Scientist: One loop proline stands out in this site, with several binder side chains gathered around it. It belongs to our target, listed as a bacterial serine/threonine protein kinase.

The target sequence is: MRRFEGRVAAIVGGGSGMGRAISHRLASEGATVYVADLSEDAARKVAEEITTAGGKATPVQVDATDNDSLKALFDRIRSEHGVLHVLHAQVGMPGPAGIETDDAQWQKNIDVNIKSAYYTCTLGYDLLKAAEGKGSITMTSSTSALVGSPFSPLYSLTKGALVPFTRALALKGAPDGIRVNVICPGTVQTPMLAQFFGREPGADVSELTKDFISGIPLGRGAQPEEIASVIAFLASDDASYVTGVTIPVDGGLTAK

The starting minibinder, 64 residues long, is: MTEEEEKLYDLIEKAMIEIKNDPSLSDAAKKESIYYLFFLAEMRNYGASPEDLIEHVRDFMEKR

How do they meet?

Colleague: That proline is target Pro94. The binder's second helix runs past it and target Phe151 and Phe212, while the first lies against target Met192 and Phe196. Every structure and binding effect here is computed, not measured.

Scientist: In the binder's third helix, His56 rests on target Pro94. What does H56M do?

Colleague: The design is superior to the start by the score, so the replacement stays. Met56 keeps that contact, and binder Phe39 gains target Phe151. A flexible, nonpolar side chain may suit the proline ring better.

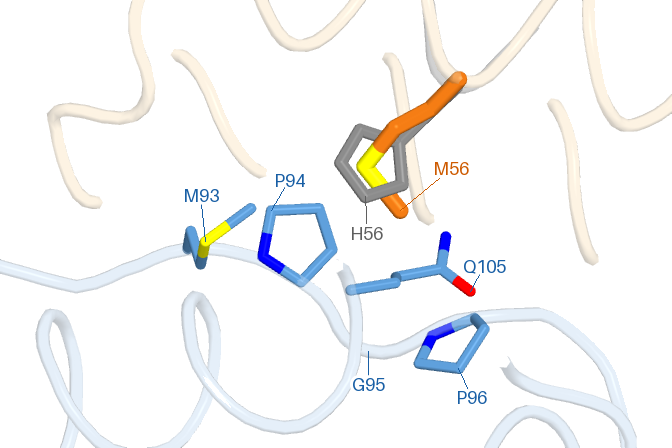
H56M is shown near target Met93, Pro94 and Pro96, with the old side chain gray, the new one orange and target residues blue. Dashes in these pictures mark polar contacts in a single prediction; the description keeps to bonds found in a majority of the models.

Scientist: Binder Phe38, in the second helix, touches target Leu208, Thr209 and Phe212. How does F38E fare?

Colleague: By the score it is inferior to the best design so far, and Phe38 stays. Glutamate retains only target Phe212, and binder Tyr36 and Phe39 lose target Phe151. Putting a charge in this greasy patch is probably costly.

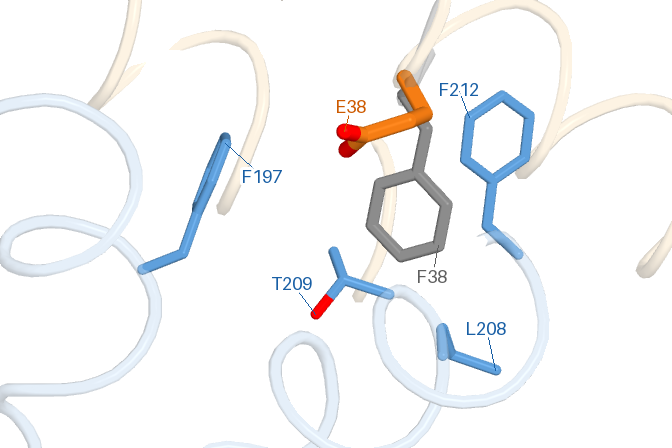
F38E is shown with target Phe197, Leu208, Thr209 and Phe212.

Scientist: On the same helix, Lys31 forms a salt bridge with target Asp211, and Leu40 meets target Pro94. What about K31M with L40K?

Colleague: That design is far inferior by the score, and both replacements are dropped. The binder cannot be placed reliably, so there are no new contacts to read. Losing the salt bridge or bringing a charge against the proline could each be responsible.

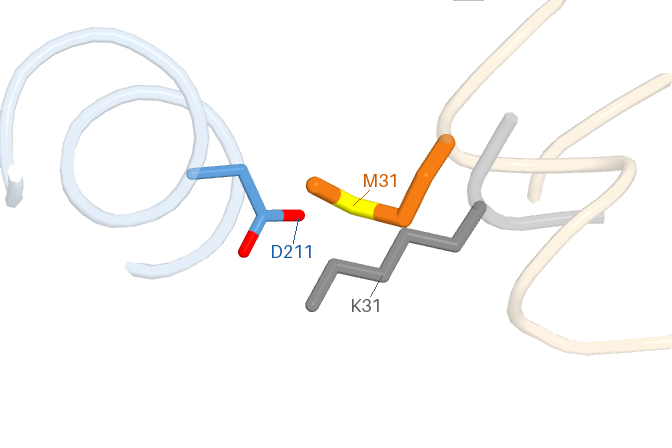
K31M is shown with target Asp211.

Scientist: Binder Asn45, late in the second helix, hydrogen-bonds to the backbones of target Met18 and Val188 and lies against Val188 and Thr190. And N45A?

Colleague: It is superior by the score and is carried forward. Ala45 still touches target Val188 and keeps the Met18 bond, which needs only backbone atoms. Binder Leu8 gains target Met192, though the Lys31 salt bridge goes. A small side chain may seat the helix more comfortably.

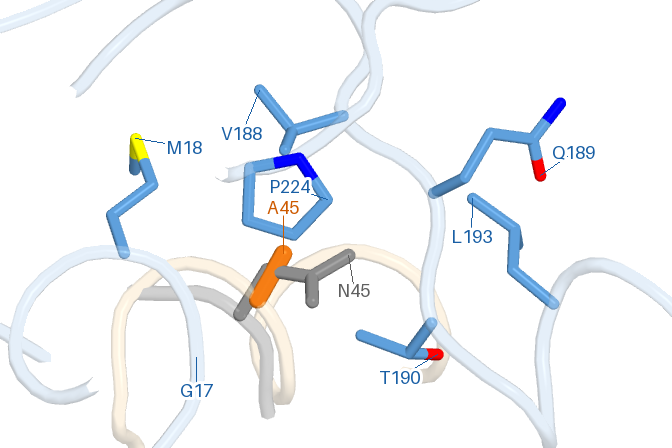
N45A is shown with target Met18, Val188 and Thr190.

Scientist: In the binder's first helix, Lys20 makes a salt bridge with target Asp204. What happens with K20Q?

Colleague: The score is about level, so Lys20 remains. Glutamine hydrogen-bonds to the same aspartate, which may make up for the lost charge pair.

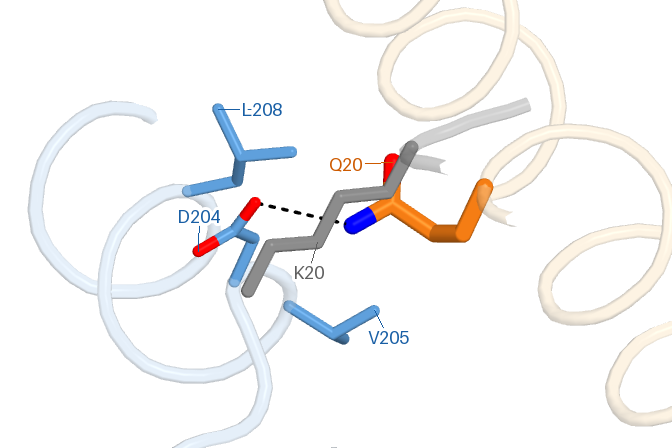
K20Q is shown with target Asp204, Val205 and Leu208.

Scientist: Binder Ile19, in the first helix, has no lasting target contact, and Ala48, in a loop, only grazes target Gly92, Met93 and Pro94. What of I19V with A48N?

Colleague: Together they are superior by the score, giving a new best design so far. Val19 also lacks a consistent contact, while Asn48 hydrogen-bonds to the backbone of target Gly92. That bond could anchor the loop, but the pair shares the credit.

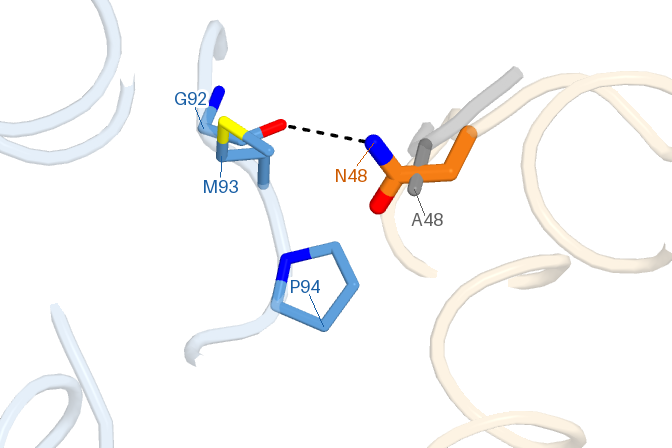
A48N is shown with target Gly92, Met93 and Pro94.

Scientist: Binder Glu13, in the first helix, now touches target Phe196 and Val205 and forms a salt bridge with Arg199. How does E13A compare?

Colleague: It is roughly equal by the score and is not kept. Ala13 touches target Phe196 and Phe197, and binder Met1 and Glu6 also reach Phe196. The salt bridge may be worth little, or the shifted packing may compensate.

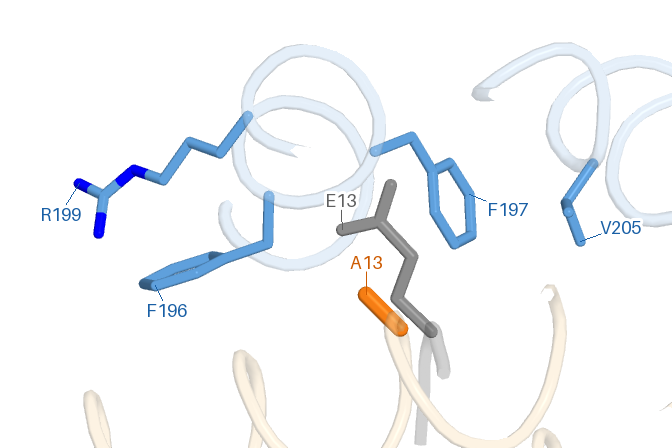
E13A is shown with target Phe196, Phe197 and Arg199.

Scientist: Suppose E13L replaces that glutamate, and F39M replaces the second-helix phenylalanine lying against target Pro94, Phe151 and Tyr155?

Colleague: The result is inferior by the score, so neither is adopted. Leu13 contacts target Phe196 and Glu200, while Met39 merely brushes Pro94. Lost aromatic packing is a plausible cause, though the two effects are not separated.

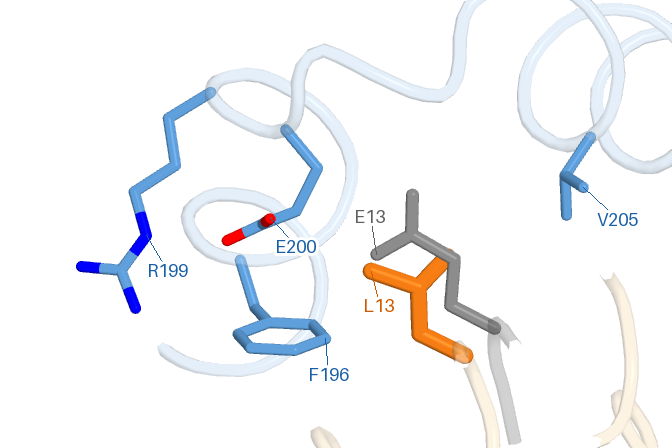
E13L is shown with target Phe196, Arg199 and Glu200.

Scientist: Binder Ala45 meets target Met18 and Val188, and binder Asn48 bonds to target Gly92. What if A45N and N48A restore the starting residues?

Colleague: By the score, that is inferior, and Ala45 and Asn48 stay. Asn45 adds bonds to the backbones of target Val188 and Gln189, while Ala48 bonds to Gly92 through its own backbone and touches Met93. These contacts do not explain the decline, but it agrees with the earlier outcomes at these positions.

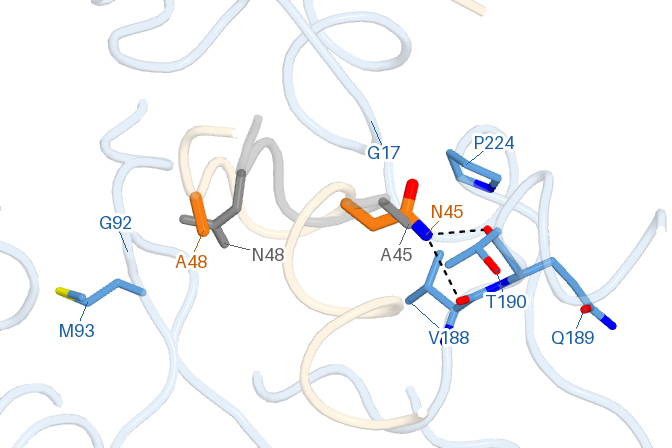
A45N and N48A are shown with target Gly92, Met93, Val188 and Gln189.

Scientist: And N48Y alone, replacing the asparagine bonded to target Gly92?

Colleague: Tyrosine is inferior by the score and is set aside. It lies against target Met93 and Pro94 but lacks the hydrogen bond, suggesting that a short polar side chain serves this loop better than a bulky ring.

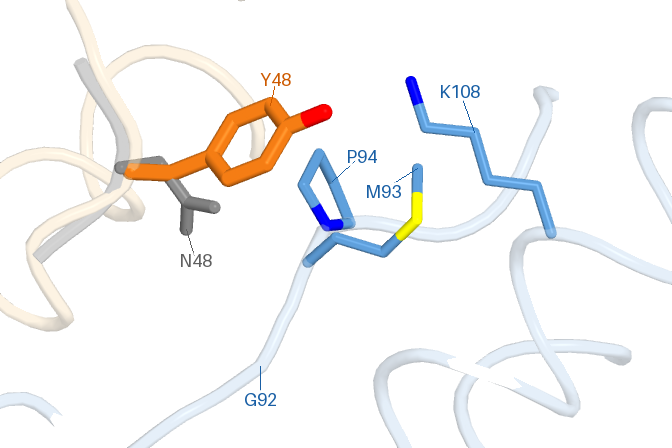
N48Y is shown with target Gly92, Met93 and Pro94.

Scientist: E13D shortens the binder side chain that reaches target Phe196, Arg199 and Val205. What follows?

Colleague: The score hardly moves, and Glu13 is retained. Aspartate only skims target Phe196 and makes no salt bridge, again suggesting that the bridge is dispensable.

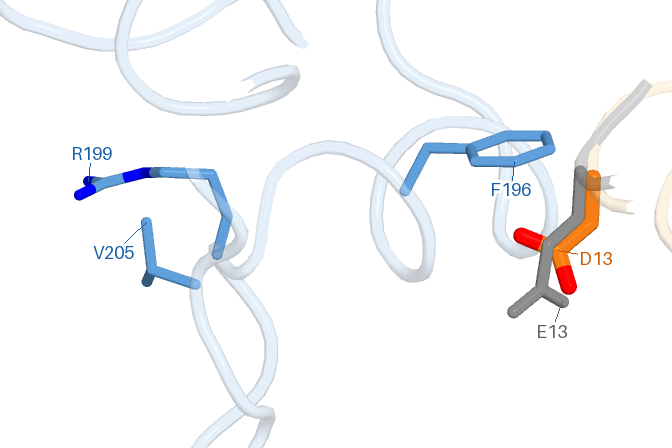
E13D is shown with target Phe196, Arg199 and Val205.

Scientist: Binder Arg44, in the second helix, makes only glancing contact with target Ser16 and Gly17. What does R44I give?

Colleague: A design that is superior by the score and becomes the best design so far. Ile44 settles against target Thr190 and Met192, while binder Tyr9 gains target Gln195 and Phe196. A compact hydrophobic side chain probably uses surface that the arginine leaves uncovered.

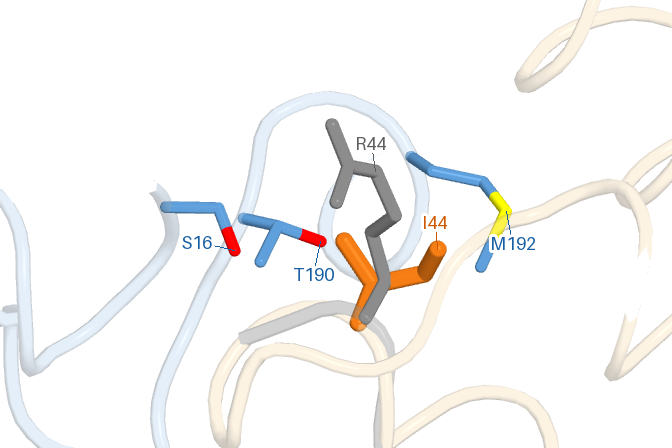
R44I is shown with target Ser16, Thr190 and Met192.

Scientist: In the binder's first helix, Glu5 scarcely reaches target Met192, while Glu13 pairs with target Arg199 and touches Val205. What about E5R with E13K?

Colleague: The design is essentially tied by the score, and neither replacement is taken up. Arg5 remains marginal, and Lys13 keeps target Val205 without the salt bridge. Charge seems to matter little here, unless the two effects cancel.

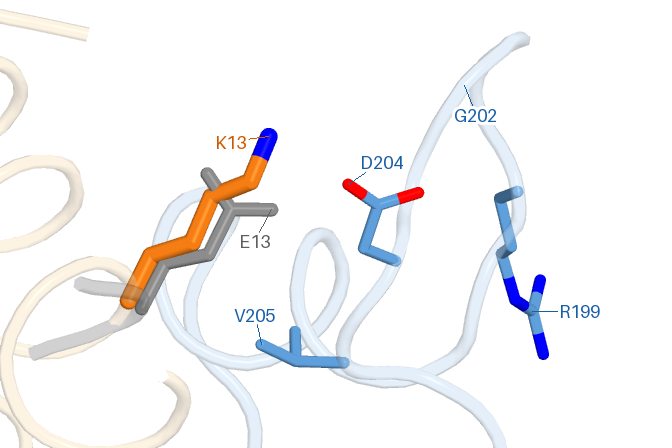
E13K is shown with target Arg199, Asp204 and Val205.

Scientist: Further along that helix, Met16 sits against target Phe196 and Thr209. How does M16I do?

Colleague: It comes out inferior by the score, leaving Met16 in place. Isoleucine only grazes target Val205 and Leu208, and binder Phe38 loses target Leu193 and Phe197. The branched side chain probably lacks methionine's reach.

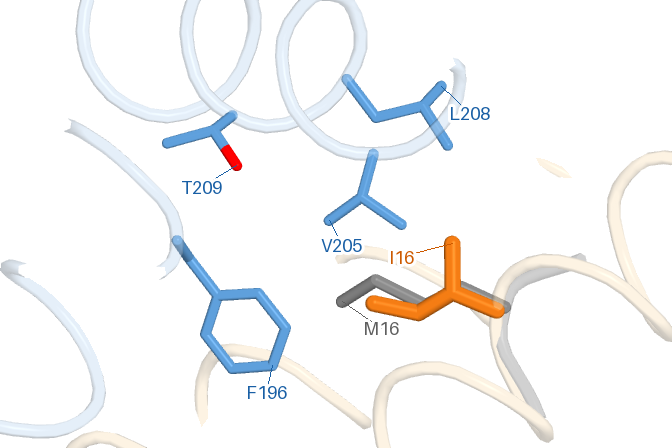
M16I is shown with target Phe196, Val205, Leu208 and Thr209.

Scientist: In the best design so far, binder Phe38 nestles among target Leu193, Phe197, Thr209 and Phe212. And F38K?

Colleague: Lysine is inferior by the score and is discarded. It keeps only target Phe212, just as glutamate does. Since both charges do worse, the pocket appears to prefer a large nonpolar group.

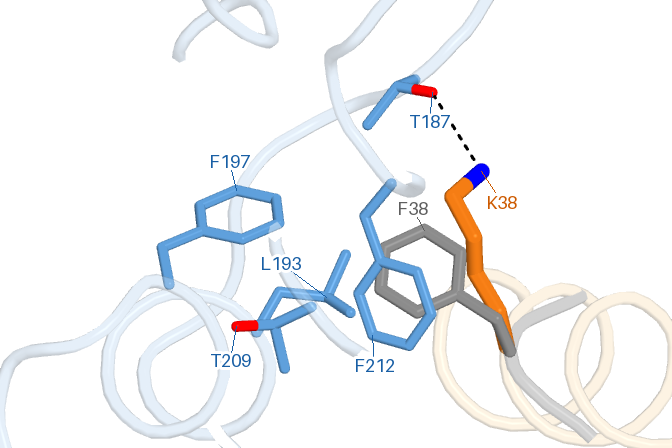
F38K is shown with target Leu193, Phe197, Thr209 and Phe212.

Scientist: Which design is best overall?

Colleague: The one carrying I19V, R44I, N45A, A48N and H56M. It is far superior to the start by the score, and its interface is predicted with confidence.

Its sequence is: MTEEEEKLYDLIEKAMIEVKNDPSLSDAAKKESIYYLFFLAEMIAYGNSPEDLIEMVRDFMEKR

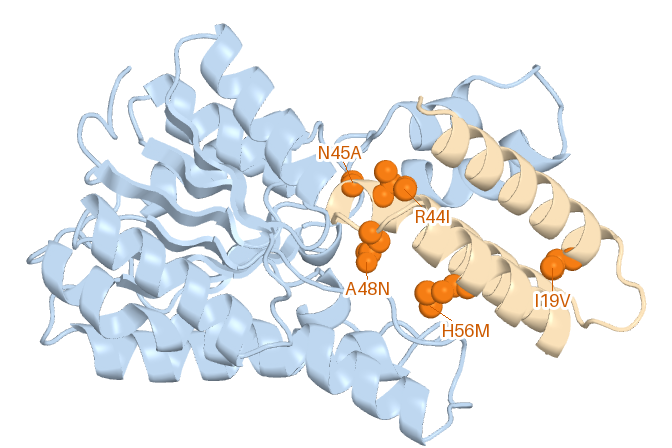
The whole final complex is shown with the target pale blue, the binder pale orange and the side chains that differ from the start as orange spheres.

Scientist: So what does this target want from a binder?

Colleague: The predictions favor a nonpolar core: aromatic Phe38 in the pocket of target Leu193, Phe197 and Phe212, long Met16 reaching target Phe196, Ile44 on target Met192, and Met56 on target Pro94. Binder Phe39 and Leu40 also cover that proline, though their evidence comes from paired replacements. Binder Tyr35, Tyr36, Glu42 and Tyr46 add modelled contacts but are never varied.

Where the second helix ends, the predictions favor small Ala45 against target Val188 and polar Asn48 bonded to target Gly92. Binder position 13 is tolerant, and position 20 accepts glutamine. The things to avoid, as predicted, are a charge at 38, isoleucine at 16, tyrosine at 48, and the pairs E13L with F39M and, especially, K31M with L40K.